Point mutations in a nanobody designed against a Gp49-like protein

The target was a Gp49-like PF05973 family protein from Selenomonas.

Target sequence: MNPVYEILMTEEVDDYIASLDEHAMTNKEAKQQLKRLYYQLELLEQLGTRAPKKICRYLRDDLWELRPGDDRIIFFVWQNGTIVLLHTFSKKSQKTPVQEIRTALRKKQQWEKDFSSR

Starting nanobody, numbered sequentially along the chain: QVQLQESGGGLVQAGGSLRLSCAASGRIGRPLTMGWFRQAPGKEREFVAAINWIIGNTYDADSVKGRFAISRDNAKNTVYLQMNSLKPEDTAVYYCAASRRLSGPTEEEQYSYWGQGTQVTVSS

Here is the predicted structure of the unmutated complex.
């Protein structure tokens, strides 16, 4: 199946992945988390927000969350078939804290300002 | 937009080694997949090797398996192509390419960003 979406990410999410990659050299949990994330990103690339609810959930204000293990990555669907991974945090409860959603909204707004098409 | 800059090309005798580097830069963050392609005079561009940034899987063309190795340095946003046991048939312009997709790492069409290329010449 040909991919439908491109995936972009903020520096924060890139740093999160880089940290996992570094730890995966010697830590089995980090390695498994990377594999989980890879699988979920592959599905996200193919399905976008149609990915299974176990891995992809709607939050609010056009924000979605990806659910790799005990971590969360908040994203939105941006122009021209692009998904932008905005913000990551470690889950402490079933519900996404309001502050994490607010942080992701600020990052979405900043992304749109920085990279709006003109 | 991702900008790619290759380096490390040159002239080498058969049996020798070269290491190509490709630094990625741009406003939107790193690509998910980077690869190397090559084009000899009068031939179509062909896949050489690729690596993804998430889990570090590598992909090699059959013609270079065991001789070339792709690797990455996340801190420098750089990928490397270590080329050993070089043959005159490896003479080509080598292009670095990048994709914001994980799928199709051997398919030229999946790569949206391309460097200007670096010449590798292997003399007998």
């Amino acid at each position: 199946m040909n991919p439908v979406y491109e995936i972009l990410m903020t520096e924060e999410v890139d740093d999160y992945i880089a940290s996992l990659d570094e730890h995966a050299m010697t830590n089995k949990e980090a390695k498994q988390q990377l594999k989980r994330l890879y699988y979920q990103l592959e599905l996200l690339e193919q399905l976008g927000t149609r990915a299974p609810k176990k891995i992809c959930r709607y939050l609010r204000d056009d924000l979605w969350e990806l659910r790799p293990g005990d971590d969360r990555i908040i994203f939105f669907v941006w122009q021209n078939g692009t998904i932008v991974l905005l913000h990551t945090f470690s889950k402490k409860s079933q519900k996404t804290p309001v502050q994490e959603i607010r942080t992701a909204l600020r990052k979405k707004q900043q992304w749109e300002k920085d990279f709006s098409s003109r | 937009q991702v900008q790619l800059q290759e380096s490390g090309g040159g002239l080498v005798q058969a049996g020798g080694s070269l290491r190509l580097s490709c630094a990625a830069s741009g406003r939107i963050g790193r690509p998910l997949t980077m690869g190397w392609f090559r084009q000899a005079p009068g031939k179509e561009r062909e896949f050489v090797a690729a690596i993804n940034w998430i889990i570090g899987n590598t992909y090699d063309a059959d013609s270079v398996k065991g001789r070339f190795a792709i690797s990455r340095d996340n801190a420098k946003n750089t990928v490397y192509l270590q080329m050993n046991s070089l043959k005159p048939e490896d003479t080509a312009v080598y292009y670095c390419a990048a994709s914001r997709r994980l799928s199709g790492p051997t398919e030229e069409e999946q790569y949206s960003y391309w460097g200007q290329g670096t010449q590798v010449t292997v003399s007998s």

All structures and binding outcomes reported here were predicted by computation, not measured.

Binding to the target under I55→L, in the nanobody's CDR2, was predicted to improve. I55 had rested against the helical target residues L34 and Y38. Leucine kept those contacts and also reached K35, while binder Q110 gained contact with target P3. Moving the side-chain branch away from the backbone may have eased the fit against this helix. The mutant became the parent, the design on which further mutations were made.

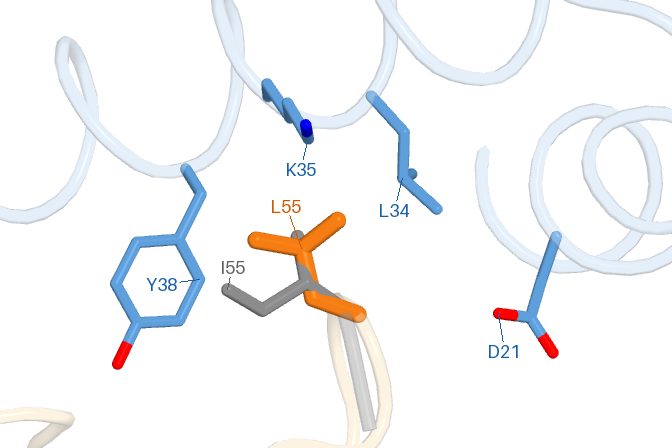
I55→L near target D21, L34, K35 and Y38, with the old side chain in gray, the new one in orange and target residues in blue. Throughout, dashed lines are the polar contacts of just the one model drawn; only those that persist from model to model count as bonds in the text.

For predicted binding, N52→L in CDR2 was harmful. The parent's asparagine both touched target Y38 and hydrogen-bonded to it, whereas leucine offered only nonpolar contact. Binder W53 gained contact with target M9, and Q110 lost P3. The result suggested that a small polar group suited the space beside the tyrosine, and N52 was kept.

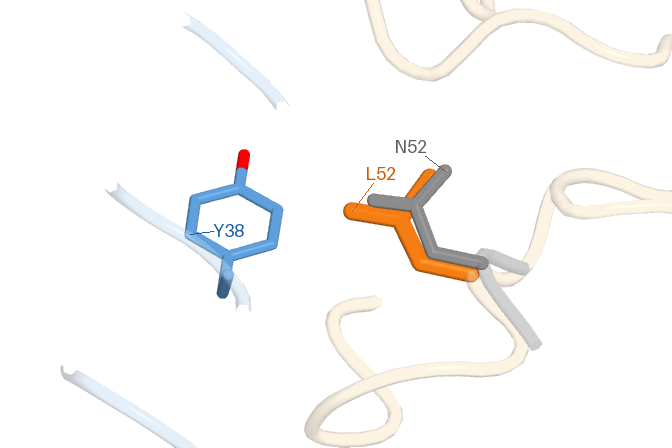
N52→L beside target Y38.

The R30→D variant, altered in CDR1, was predicted to be a much weaker binder than the parent. R30 had lain against target D14, on a helix, and formed a salt bridge with it. The mutant could not be placed reliably on the target, plausibly because aspartate replaced that attraction with repulsion between like charges. It was discarded.

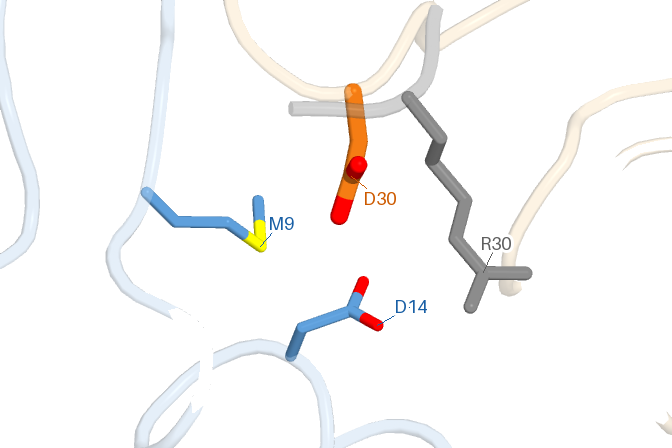
R30→D, superimposed on the parent's pose, with target M9 and D14.

Relative to the parent, L32→M in CDR1 made the modelled interaction neither stronger nor weaker. Leucine only grazed target strand residues I7 and M9, and methionine did likewise while also brushing L41. Binder L102 traded side-chain packing on target E42 for E45. A flexible hydrophobic replacement apparently changed little at so light a contact, and L32 was retained.

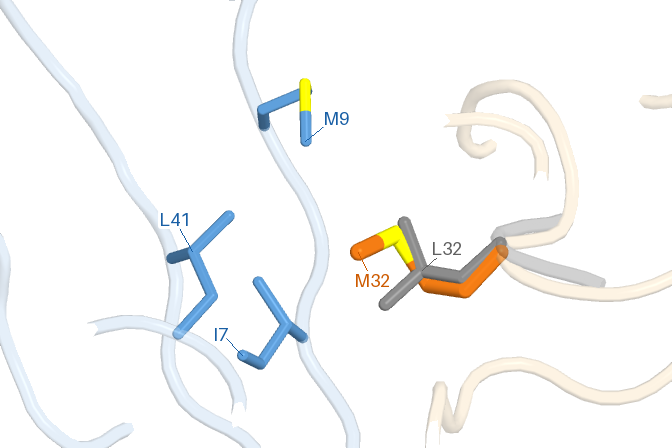
L32→M with target I7, M9 and L41.

Predicted binding under Q110→F, in CDR3, was preserved. Glutamine and phenylalanine each lay against P3, in a loop near the target's N terminus. Aromatic rings often stack well on proline, but this one found no new partner and brought no evident benefit. The parent was unchanged.

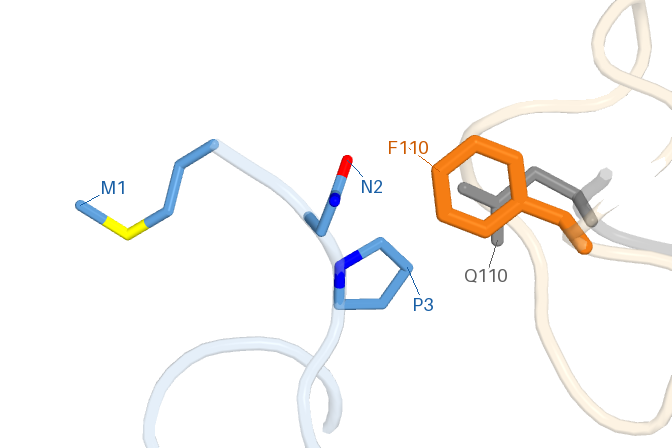
Q110→F with target M1, N2 and P3.

For computed binding, L32→I was detrimental. Isoleucine sat more firmly on target I7 than leucine had, but no longer reached M9. Elsewhere, binder N52 lost its packing against target Y38, and Q110 lost P3. Branching next to the backbone may have shifted CDR1 and its neighbors enough to outweigh the closer local contact. The mutation was dropped.

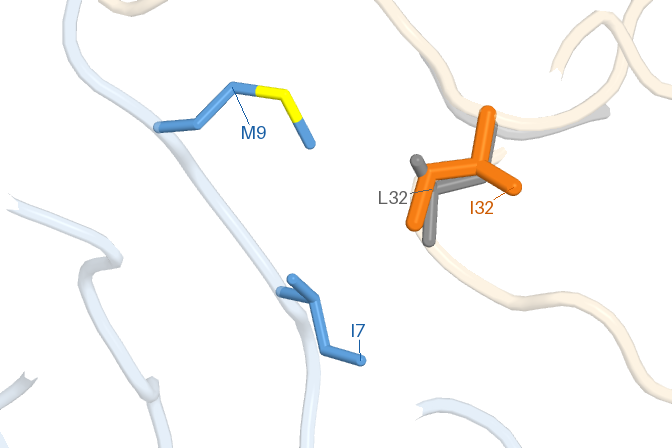
L32→I with target I7 and M9.

The R30→L variant was expected to bind far more weakly than the parent. Leucine could not reproduce the arginine's salt bridge to target D14, and no dependable model of the complex emerged. Because leucine is uncharged, repulsion was not needed for a large loss; replacing the carboxylate's partner with a hydrophobic group appeared sufficient. R30 stayed.

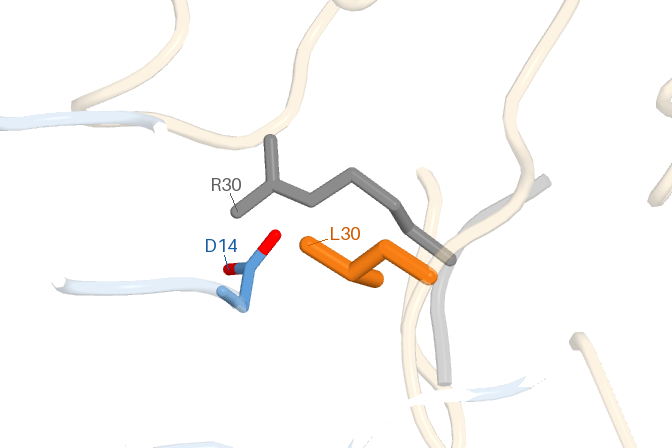
R30→L beside target D14.

Relative to the parent, N52→Y made the predicted interaction much weaker. The asparagine's hydrogen bond and close contact with target Y38 gave way to an uncertain binding arrangement. Tyrosine can also form hydrogen bonds, but its hydroxyl lies much farther from the backbone, and its ring may have crowded the site. The mutant was set aside.

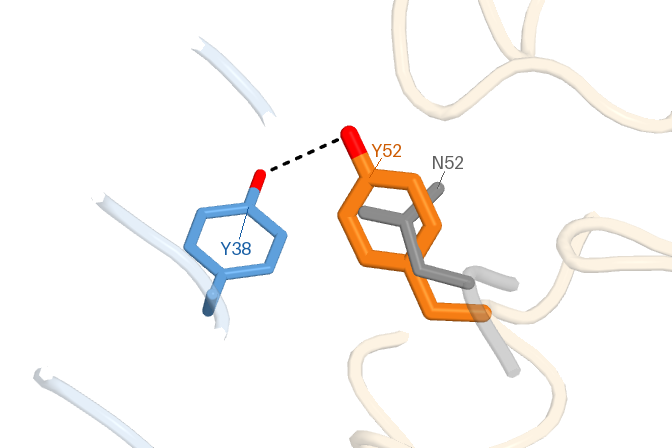
N52→Y beside target Y38.

Binding under R101→K, in CDR3, was computed to be essentially unchanged. Arginine had contacted target P3, E6 and E45. Lysine kept both glutamates and touched V4 in place of P3, which binder Q110 also ceased to contact. Either long, positively charged side chain seemed adequate between these acidic residues, and the parent kept R101.

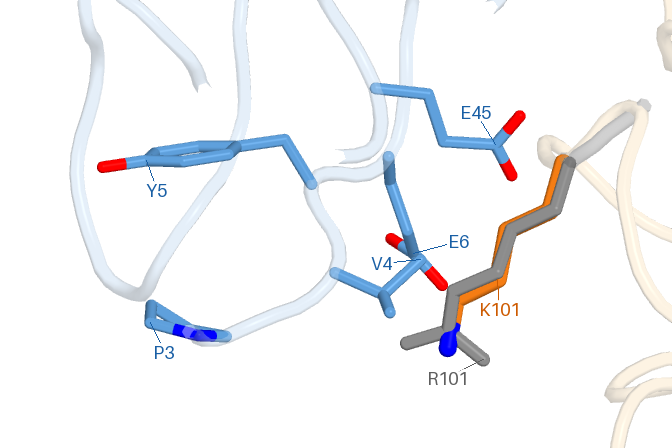
R101→K with target P3, V4, Y5, E6 and E45.

For predicted binding, L102→A in CDR3 was severely harmful. Leucine had nestled against the helical target residues Y38, L41 and E42 while its backbone hydrogen-bonded to E45. With alanine, the nanobody's position on the target could not be established. A methyl group probably left too much of this largely hydrophobic site unfilled, and the mutation was rejected.

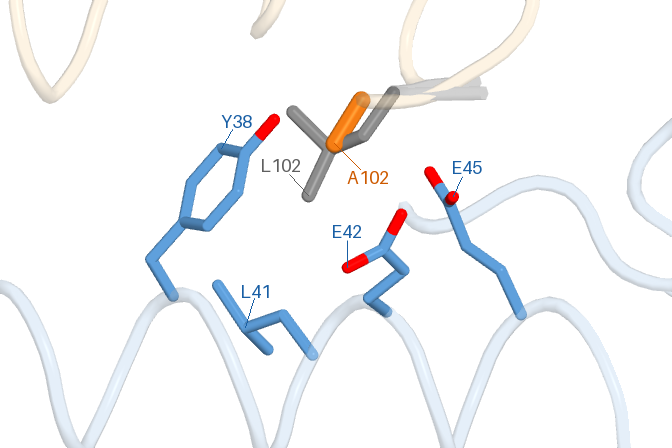
L102→A with target Y38, L41, E42 and E45.

The L55→G variant was no different from the parent in modelled binding. Leucine's packing on target L34, K35 and Y38 was reduced to glancing contact with D21 and L34, and binder L102 lost E42. The contacts did not explain why this was tolerated. The earlier gain at this position may therefore have owed more to removing isoleucine than to added packing. L55 remained in the parent.

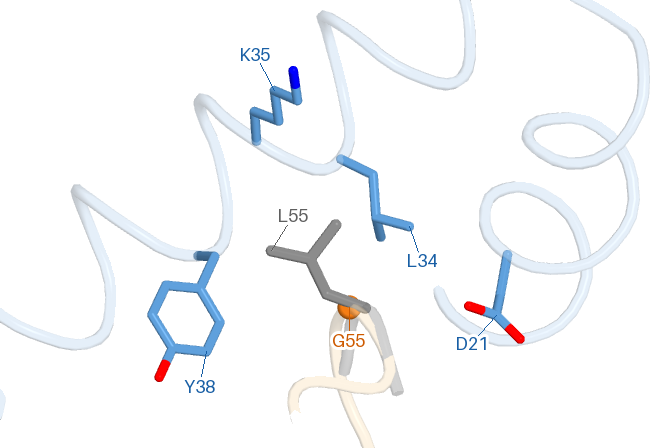
L55→G with target D21, L34, K35 and Y38.

Relative to the parent, L102→I left the predicted interaction about as strong as before. Isoleucine gave up target E42 but kept the packing on Y38 and L41 and the backbone hydrogen bond to E45. Together with the alanine result, this suggested that hydrophobic bulk mattered more here than the exact branching. Leucine was retained.

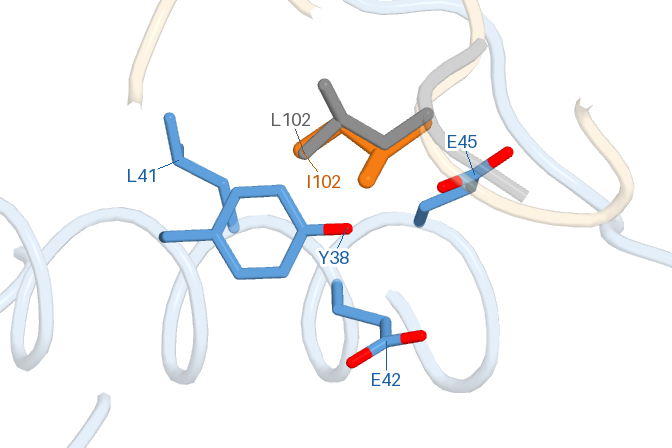
L102→I with target Y38, L41, E42 and E45.

Predicted binding under R100→H, in CDR3, was greatly improved. Like arginine, histidine lay against target strand residues E6 and L8 and made a backbone-to-backbone hydrogen bond with I7. The only new contact was elsewhere, between binder I28 and target W78. The compact, mostly neutral ring may have fitted the strand better and let CDR1 settle, although the contacts alone did not account for so large a gain. This mutant, carrying I55→L/R100→H, became the parent.

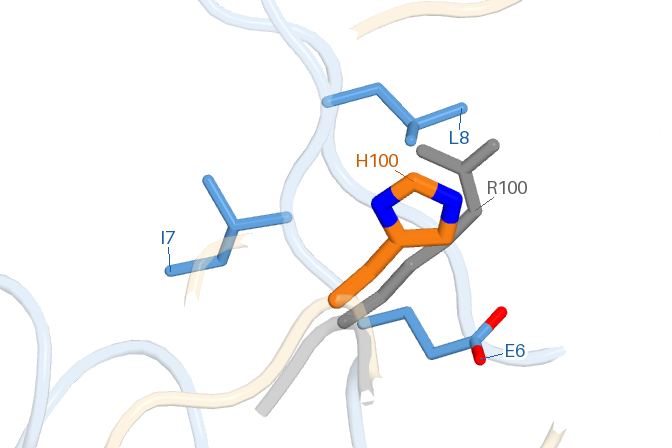
R100→H with target E6, I7 and L8.

For expected binding, R30→N was unfavorable. Asparagine still touched target D14 but could not form the arginine's salt bridge, and binder I28 lost its contact with target W78. The penalty was smaller than with aspartate or leucine, though those had been made on an earlier parent. All three results were consistent with a preference for positive charge opposite D14, and R30 was kept.

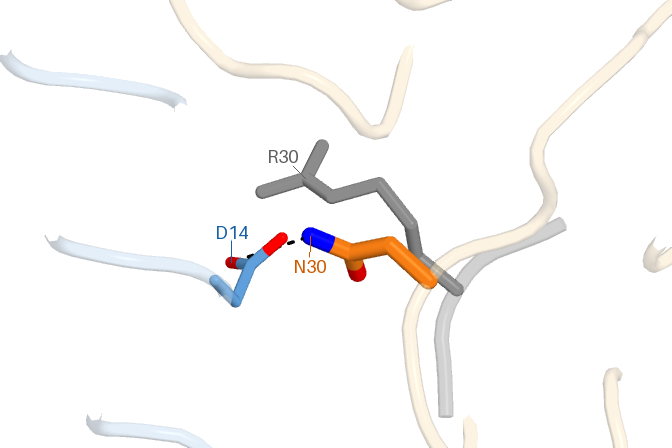
R30→N beside target D14.

The L102→P variant was predicted to bind much more weakly than the parent. Proline touched target Y38, L41, E42 and E45, but the backbone hydrogen bond to E45 was replaced by one to Y38. Binder I28, I54 and L55 also lost contact with target W78, L34 and K31, respectively. Proline has no backbone NH and restricts loop shape, which may have broken the link to E45 and displaced the other loops. It was not carried forward.

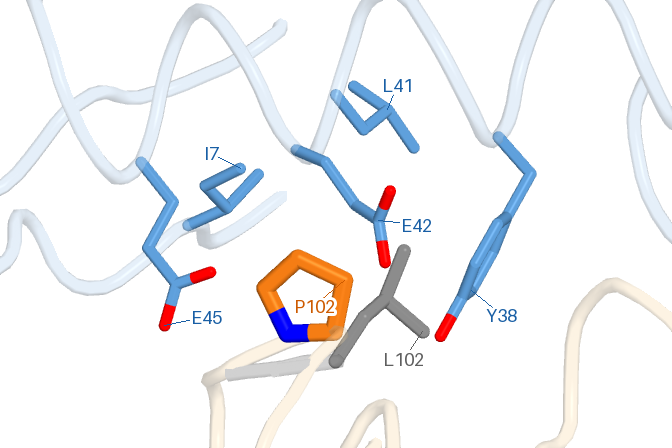
L102→P with target I7, Y38, L41, E42 and E45.

Relative to the parent, L55→W made the computed interaction weaker. Tryptophan kept leucine's contacts with target L34, K35 and Y38 and added a hydrogen bond to the L34 backbone. However, it lost K31, and binder N52 no longer packed against Y38. Since even glycine had been tolerated, excess bulk disturbing CDR2 was a plausible cause. The parent was unchanged.

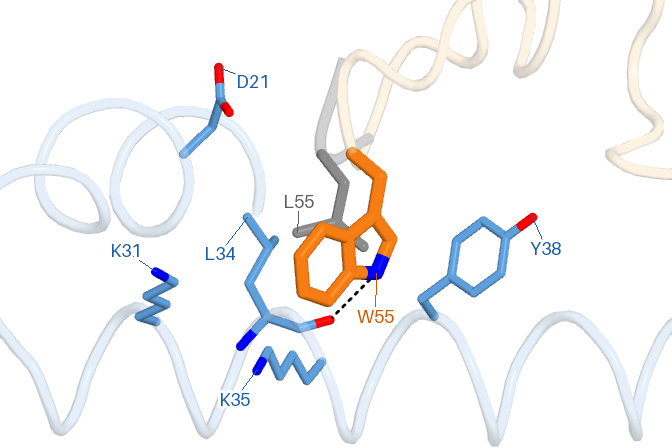
L55→W with target D21, K31, L34, K35 and Y38.

The best design overall carried I55→L/R100→H. It was predicted to bind far better than the starting nanobody, with a confidently modelled interface.

Final sequence: QVQLQESGGGLVQAGGSLRLSCAASGRIGRPLTMGWFRQAPGKEREFVAAINWILGNTYDADSVKGRFAISRDNAKNTVYLQMNSLKPEDTAVYYCAASHRLSGPTEEEQYSYWGQGTQVTVSS

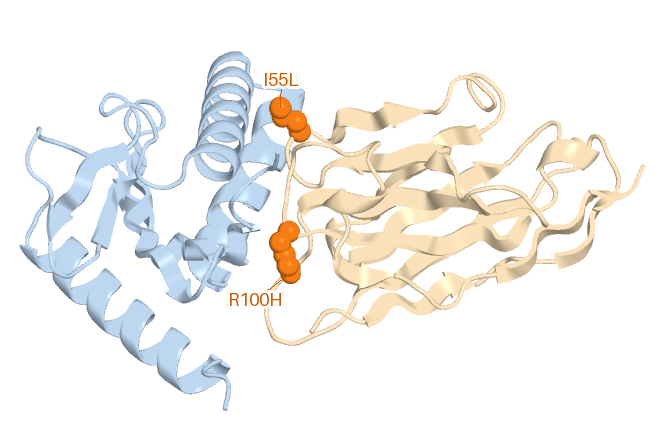
The final complex, with the target in pale blue, the binder in pale orange and the side chains changed from the start as orange spheres.

The predictions favored a binder that engaged both the target's strand at E6 to L8 and the neighboring helices. The mutations pointed to four binder positions as carrying the interface. Position 30 called for arginine to pair with target D14, and position 52 for a small hydrogen-bonding side chain, asparagine, beside Y38. Position 100 did much better with histidine than arginine along the strand. Position 102 needed leucine or isoleucine against Y38 and L41, with a backbone able to hydrogen-bond to E45. In the final model, binder I28 also covered target L8, W78, W111 and F115, I54 lay against I17, L34 and Y38, R72 paired with D21, and S103 hydrogen-bonded to E45, but these positions were not varied.

Other binder positions were more permissive, accepting leucine or methionine at 32, leucine or glycine at 55, arginine or lysine at 101, and glutamine or phenylalanine at 110. The predictions argued against acidic or neutral residues at 30, isoleucine at 32, hydrophobic or bulky residues at 52, isoleucine or tryptophan at 55, and alanine or proline at 102. They favored side chains matched to their sites in size and charge over those that merely touched more of the target.